# Mutating a nanobody against a Shewanella GIY-YIG protein

The surface covered by this nanobody ran from a loop near the target's N terminus, along a strand edge, and onto helices bearing both basic and hydrophobic side chains. The target was a GIY-YIG domain-containing protein from Shewanella. Nothing here was measured: structures and binding effects alike were computational predictions.

Target sequence: MTTSKKPAIVASAWFLYMVKCHNGHLYTGVTTDVSRRFAEHQAGGVKAAKFLKGKGPLTLVYQESQPDRSRALKREIAVKKLTRKQKLAMIASYENAQAKAT

Starting nanobody: EVQLVESGGGVVQPGGSLRLSCAASGFTISDYNMAWYRQAAGIERELIASIDVVGFADYVDSVKGRFTISRDNSENTMYLQMNSLRAEDTGLYYCARMAFTPGGSAYWGQGTLVTVSS

In silico complex, binder last:
Amino acid sequence: MTTSKKPAIVASAWFLYMVKCHNGHLYTGVTTDVSRRFAEHQAGGVKAAKFLKGKGPLTLVYQESQPDRSRALKREIAVKKLTRKQKLAMIASYENAQAKAT
Amino acid sequence: EVQLVESGGGVVQPGGSLRLSCAASGFTISDYNMAWYRQAAGIERELIASIDVVGFADYVDSVKGRFTISRDNSENTMYLQMNSLRAEDTGLYYCARMAFTPGGSAYWGQGTLVTVSS
Repeated sequence: MTTSKKPAIVASAWFLYMVKCHNGHLYTGVTTDVSRRFAEHQAGGVKAAKFLKGKGPLTLVYQESQPDRSRALKREIAVKKLTRKQKLAMIASYENAQAKAT
Repeated sequence: EVQLVESGGGVVQPGGSLRLSCAASGFTISDYNMAWYRQAAGIERELIASIDVVGFADYVDSVKGRFTISRDNSENTMYLQMNSLRAEDTGLYYCARMAFTPGGSAYWGQGTLVTVSS
């Protein structure tokens, strides 16, 4: 029996993520590599998003897999329209899931 | 342990309806982004519907308007209501708990078969 051979949802190349600024503002983006993209934002150079420059310290507070670029971009639009309360609910669920994974 | 069990598949004529169920155990479905995937013969699985923790549902264009994803938190069960079925909807349907991170675990059920034949 191959019960342990369930495929991962993704060999995903794309992710949606959120970054919290020092003042509590939330930034939403998409990328193929969350760790790299977040490091670019933290460094504050030419690769950092204009919205995030000068707003450190930054915290990576959320991420989720998306199956491809098109779905990630559509998801980004949808998430940017959510209220702050809804975004905080997403972050809380993410934090709870990460705590249970340990 | 995390388990997902799909049910509700069967043989149906074009234009017909089916409701798929995904019973979850070992976690609370309202805490995760959940999805339905389908796999036709010879094709990679495709995500067709998803629902996030705030209740936002999204669909691939080919099923939009015909399929509805929902969940019943008291039963820890997710559903896919499929209306106006077409032959191209034939395939194996999987529910999935979406991973948050690349290193996170994705969980899938074993699938339920939907056959739409004239």

Numbering runs sequentially along each chain, not by an antibody scheme. Each candidate was made by mutating the best binder so far, which we will call the incumbent.

1. Consider Ser50→Arg with Val54→Trp, both in CDR2. Ser50 had no stable partner, while Val54 rested against target Leu82 and Gln86. Relative to the starting design, predicted affinity was sharply lowered. No reliable complex emerged, so contacts could not explain the loss. Tryptophan may have been too bulky, or arginine unwelcome beside a basic helix.

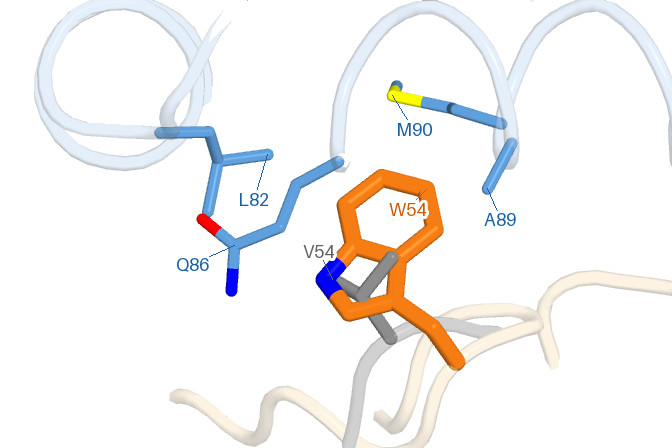
Val54→Trp near target Leu82, Gln86 and Met90, with the old side chain gray, the new one orange and target residues blue. Throughout, dashed lines are the polar contacts of just the one model drawn; the text goes by what most predictions agree on, which may be fewer bonds.

2. Asn33→Trp replaced a CDR1 residue hydrogen-bonded to target Tyr62 and Glu64, and Ala106→Phe a CDR3 residue lying against target Ala8 and Ile9. Applied to the incumbent, they yielded a looser predicted binder. Trp33 lay along target Glu64, Ser65 and Gln66 without those hydrogen bonds, and Phe106 met target Pro7. The new packing probably did not repay the interactions it replaced.

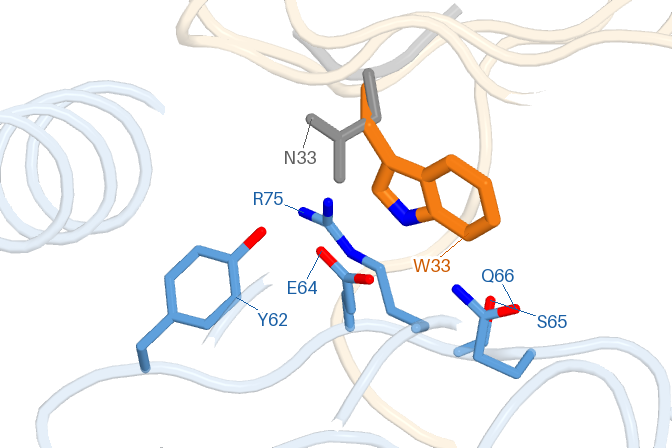
Asn33→Trp with target Tyr62, Glu64, Ser65 and Gln66.

3. Asp52→Trp changed a CDR2 residue salt-bridged to target Arg75, and Pro102→Trp a CDR3 residue touching target Phe15. As a result, predicted affinity decreased steeply. The binder could not be placed with confidence, leaving the cause open. Losing a charge pair and a loop-stiffening proline, while adding large rings, may have been too disruptive.

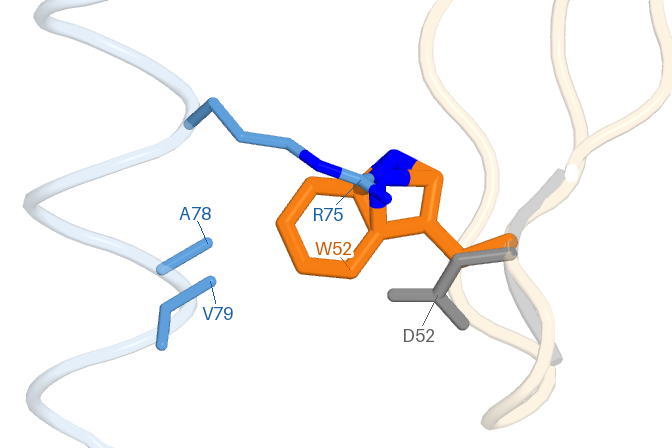
Asp52→Trp with target Arg75, Ala78 and Val79.

4. Now take Asp52→Trp with Ser50→Glu, removing the partner of target Arg75 while placing an acid at an unengaged position nearby. Modelled affinity was lowered. Glu50 formed a salt bridge with target Arg71, and Trp52 spread over target Arg75, Ala78, Val79 and Leu82. However, binder Val53 lost target Met90, and binder Val54 lost target Leu82. The ring may have displaced its neighbours, and the new charge pair apparently could not compensate.

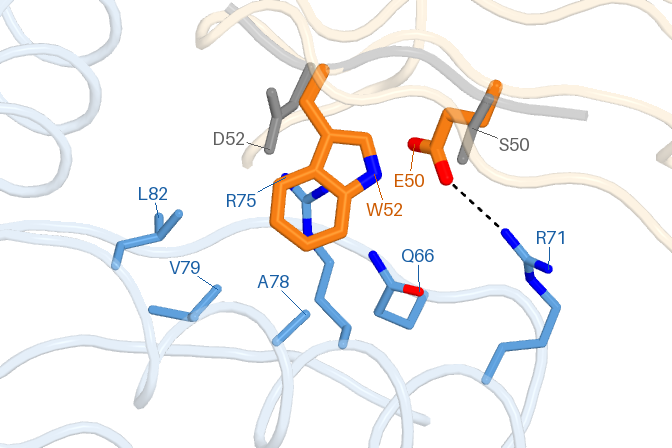
Asp52→Trp and Ser50→Glu with target Arg71, Arg75, Ala78 and Leu82.

5. Asp58→Asn neutralized a CDR2 residue salt-bridged to target Arg71 and Lys74. Alongside it, Phe100→Gln removed a CDR3 ring seated against target Tyr62, Tyr94 and Ala97. The pair yielded a binder predicted to be looser. Asn58 held no lasting contact, while Gln100 kept only target Tyr94 and lost the main-chain hydrogen bond to target Glu64. Charge and aromatic packing may both have mattered, though their effects could not be separated.

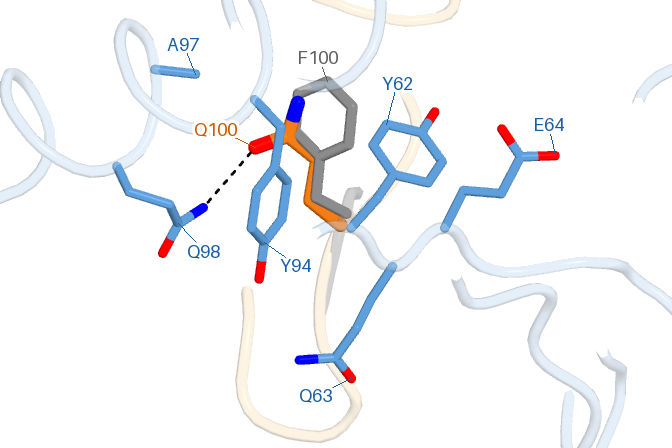
Phe100→Gln with target Tyr62, Glu64, Tyr94 and Ala97.

6. Asp58→Trp replaced the same acidic partner of target Arg71 and Lys74, and Ala96→Lys changed a small residue at the base of CDR3 that touched target Ile9. With these mutations, computed affinity decreased. Trp58 leaned on target Arg71 but could form no salt bridge. Lys96 found no partner, and binder Tyr37 also lost target Ile9, suggesting that a long, charged side chain suited this hydrophobic spot poorly.

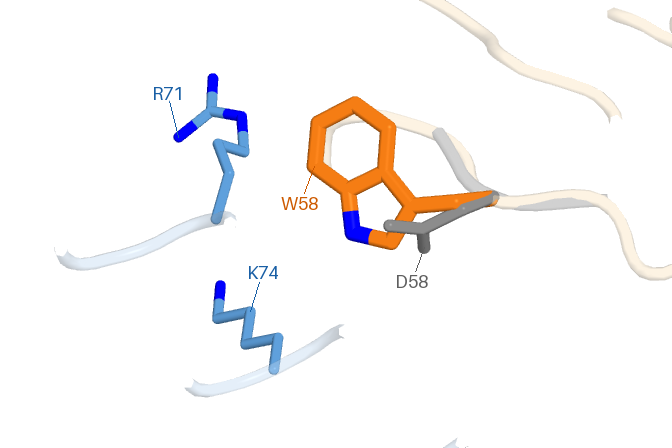
Asp58→Trp with target Arg71 and Lys74.

7. Consider Asn33→Trp together with Ala96→Leu. The asparagine had hydrogen-bonded to target Tyr62 and Glu64, and the alanine had sat against target Ile9. Relative to the incumbent, expected affinity was greatly lowered. There was no dependable binding arrangement to inspect. Both mutations added bulk where small residues had met the target, so crowding was a plausible cause.

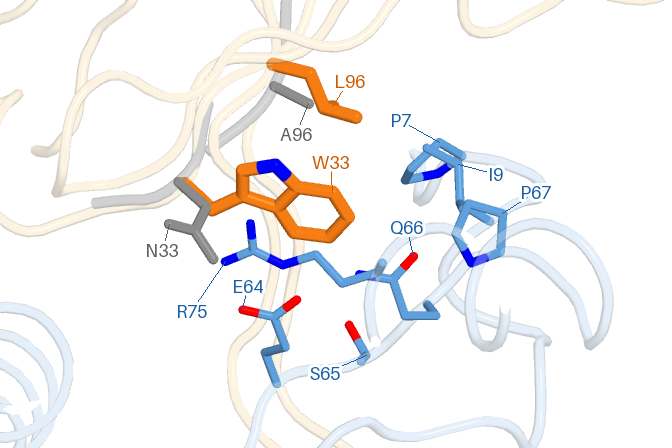
Asn33→Trp and Ala96→Leu with target Ile9, Glu64, Ser65 and Gln66.

8. Asp58→Asn came next with Tyr59→Phe. Asp58 had paired with target Arg71 and Lys74, and the backbone of Tyr59 had hydrogen-bonded to that lysine. These mutations yielded a weaker binder in the prediction. Asn58 only grazed the lysine, and Phe59 made no persistent contact. Since phenylalanine has the same backbone as tyrosine, the missing bond suggested that this stretch of CDR2 had shifted, perhaps after losing its charge.

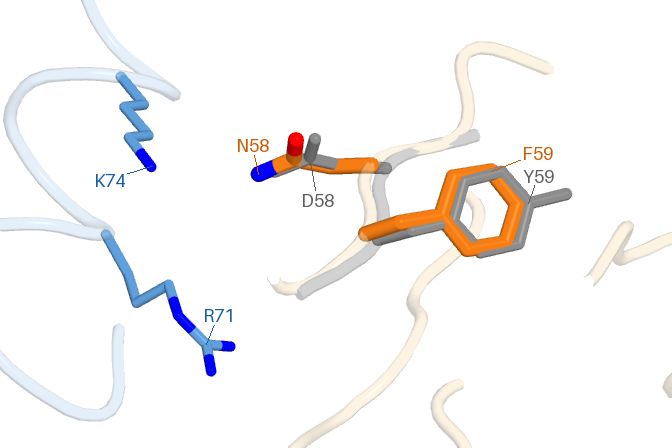
Asp58→Asn and Tyr59→Phe with target Arg71 and Lys74.

9. Asp58→Tyr put a ring in place of the acid facing target Arg71 and Lys74, while Arg97→Ser changed a CDR3 residue with no regular target contact. As a result, predicted affinity fell. Tyr58 merely brushed target Arg71, Ser97 stayed unengaged, and binder Tyr37 lost target Ile9. As with asparagine and tryptophan at position 58, the missing charge was a likely cause, although each came with another mutation.

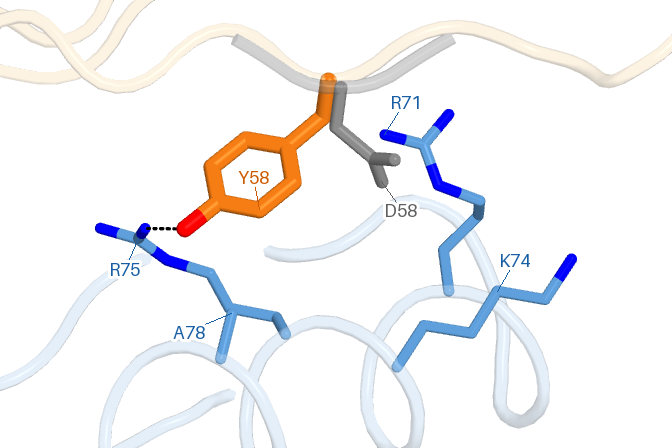
Asp58→Tyr with target Arg71, Lys74 and Arg75.

10. Take Tyr59→Trp with Phe100→Trp. Tyr59 had bonded through its backbone to target Lys74, and Phe100 had nestled against target Tyr62, Tyr94 and Ala97. Computed affinity was lowered. Trp59 lost that bond and only skimmed target Arg71. Trp100 kept the packing partners but lost the main-chain bond to target Glu64, so the larger rings may have pushed the backbone out of position.

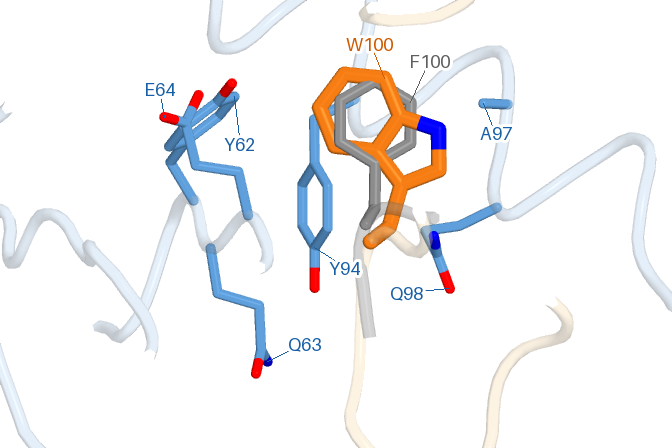
Phe100→Trp with target Tyr62, Glu64, Tyr94 and Ala97.

11. Phe100→Trp was then paired with Thr101→Ile. Phe100 had contacted target Tyr62, Tyr94 and Ala97, and Thr101 target Gln63 and Tyr94. Applied to the incumbent, still the starting design, they yielded a looser modelled binder. Trp100 again kept its packing without the bond to target Glu64, and Ile101 retained only target Gln63. This suggested that the fit of CDR3 along the strand mattered more than added hydrophobic surface.

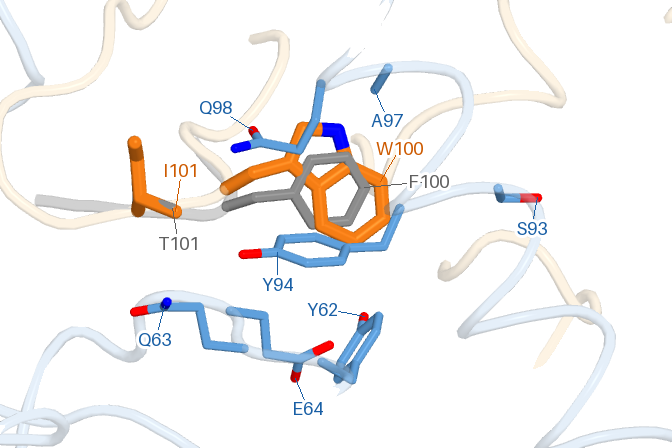
Phe100→Trp and Thr101→Ile with target Tyr62, Gln63, Glu64 and Tyr94.

12. Val54→Phe enlarged the residue lying against target Leu82 and Gln86, and Arg97→Tyr replaced one without a stable target partner. As a result, expected affinity decreased greatly. The complex was too uncertain to reveal why. Like tryptophan earlier, phenylalanine may have overfilled position 54, although Arg97 might also have supported the shape of CDR3.

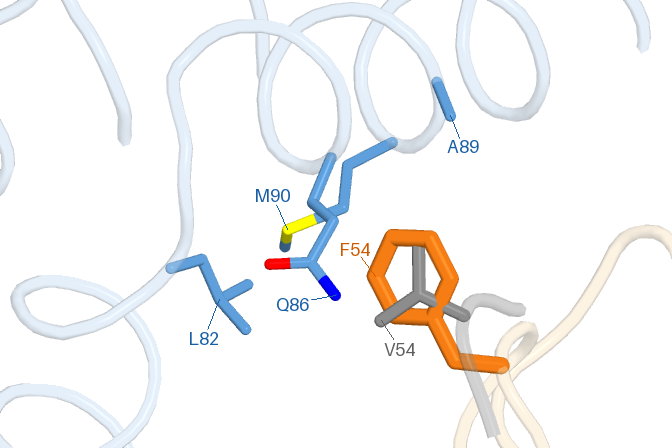
Val54→Phe with target Leu82, Gln86, Ala89 and Met90.

13. Consider Ser105→Tyr with Ala106→Thr, late in CDR3. Ser105 had no lasting contact, while Ala106 lay against target Ala8 and Ile9. Predicted affinity was raised, and this candidate became the incumbent. Tyr105 settled against target Ala8, while Thr106 touched that loop only lightly. Binder Phe100 also gained a main-chain hydrogen bond to target Ser65. The tyrosine may have supplied useful packing and helped seat CDR3 along the strand, but neither mutation was tested alone.

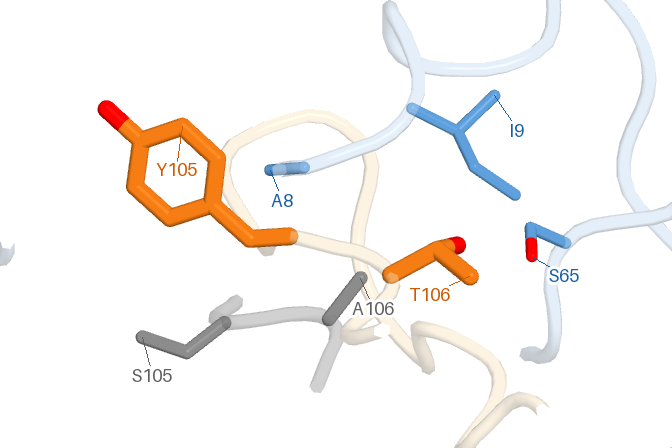
Ser105→Tyr and Ala106→Thr with target Ala8, Ile9 and Ser65.

14. Phe56→Ile changed a CDR2 ring resting on target Ala78, and Tyr105→Gly removed the ring on target Ala8. Applied to the new incumbent, they yielded a binder predicted to be about equivalent, and neither was kept. Ile56 reached target Leu82, Gly105 had no steady partner, and the bond from binder Phe100 to target Ser65 disappeared. A gain at one position may have offset a loss at the other, or both effects may have been small.

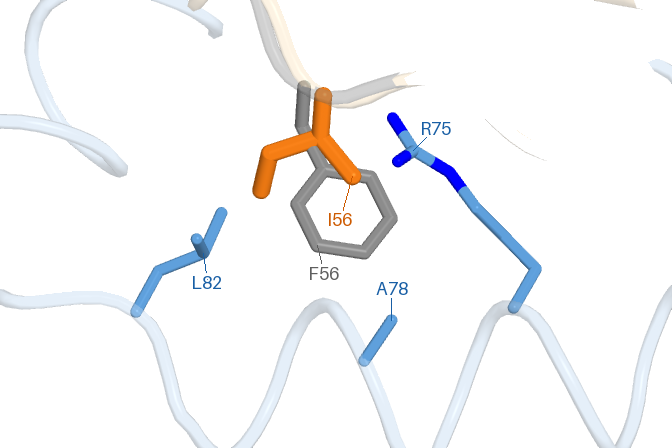
Phe56→Ile with target Arg75, Ala78 and Leu82.

15. Tyr105→Glu replaced the ring on target Ala8, while Thr106→Ala restored alanine where threonine had grazed target Ala8 and Ile9. In consequence, modelled affinity decreased. Glu105 was unengaged, and Ala106 only brushed target Lys5, Pro7 and Ala8. Binder Asp58 recovered a salt bridge to target Arg71, but binder Phe100 lost its bond to target Ser65. An acid was probably a poor substitute for a ring beside this nonpolar part of the loop.

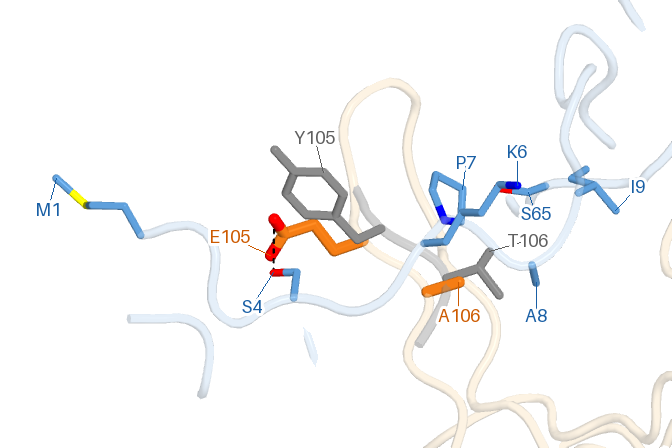
Tyr105→Glu and Thr106→Ala with target Pro7, Ala8, Ile9 and Ser65.

16. Consider Phe56→Asn with Gly104→Glu. Phe56 had rested on target Ala78, and Gly104 in CDR3 had no stable contact. Relative to the incumbent, predicted affinity was raised, and both mutations were kept. Glu104 hydrogen-bonded to target Gln98, while Asn56 lightly touched target Arg75 and Ala78. Binder Ala99 lost a hydrogen bond to target Ser65, although their main chains were bonded in the resulting complex. The new polar contact may have helped, and the ring at position 56 appeared dispensable, but the credit could not be divided.

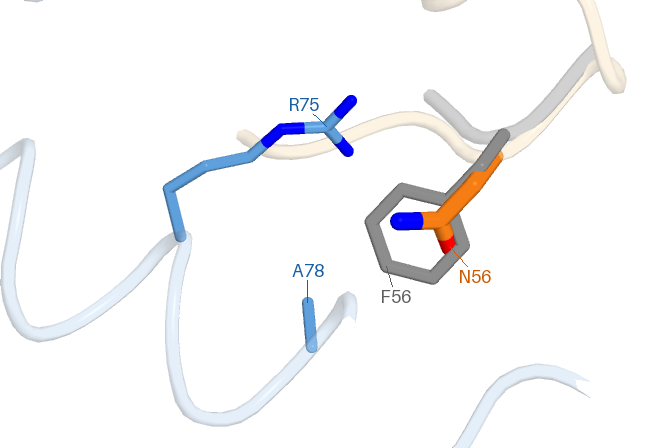
Phe56→Asn with target Arg75 and Ala78.

That candidate was the best overall, carrying Phe56→Asn, Gly104→Glu, Ser105→Tyr and Ala106→Thr. It was predicted to bind far better than the starting design, with moderate confidence in the modelled interface.

Final nanobody: EVQLVESGGGVVQPGGSLRLSCAASGFTISDYNMAWYRQAAGIERELIASIDVVGNADYVDSVKGRFTISRDNSENTMYLQMNSLRAEDTGLYYCARMAFTPGEYTYWGQGTLVTVSS

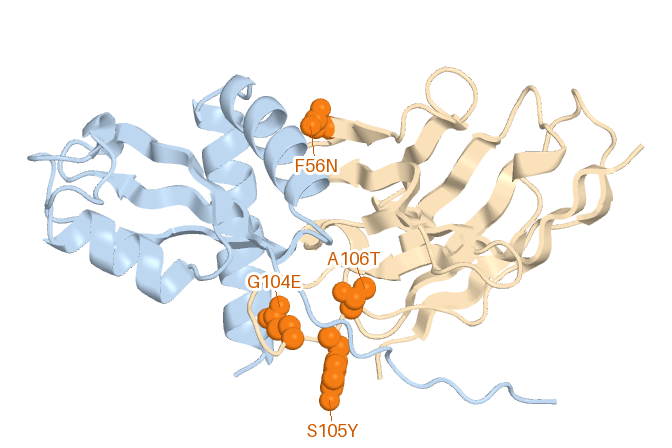
The final complex, with the target pale blue, the binder pale orange and the side chains that differ from the start as orange spheres.

So what did this target want from a binder? Along its strand edge, the predictions favored a compact hydrogen-bonding residue, binder Asn33, facing target Tyr62 and Glu64, with the backbone of binder Ala99 and Phe100 paired to target Ser65. Phenylalanine at position 100 fitted against target Tyr62, Tyr94 and Ala97, followed by binder Thr101 and Pro102. Opposite the basic helix, they favored acids: binder Asp52 for target Arg75, and binder Asp58 for target Lys74. Small hydrophobic residues, binder Val53 and Val54, covered the surface around target Met90 and Gln86.

The predicted gains came around this core. Favored designs had a glutamate at 104 reaching target Gln98, a small polar residue at 56, and Thr106 beside a tyrosine at 105, which finally lay against target Ile9. Because mutations came in pairs, these individual preferences remained inferences. With that caution, the predictions argued against removing the CDR2 acids, replacing Phe100 with glutamine or tryptophan, or forcing large side chains into binder positions 33, 54 and 96.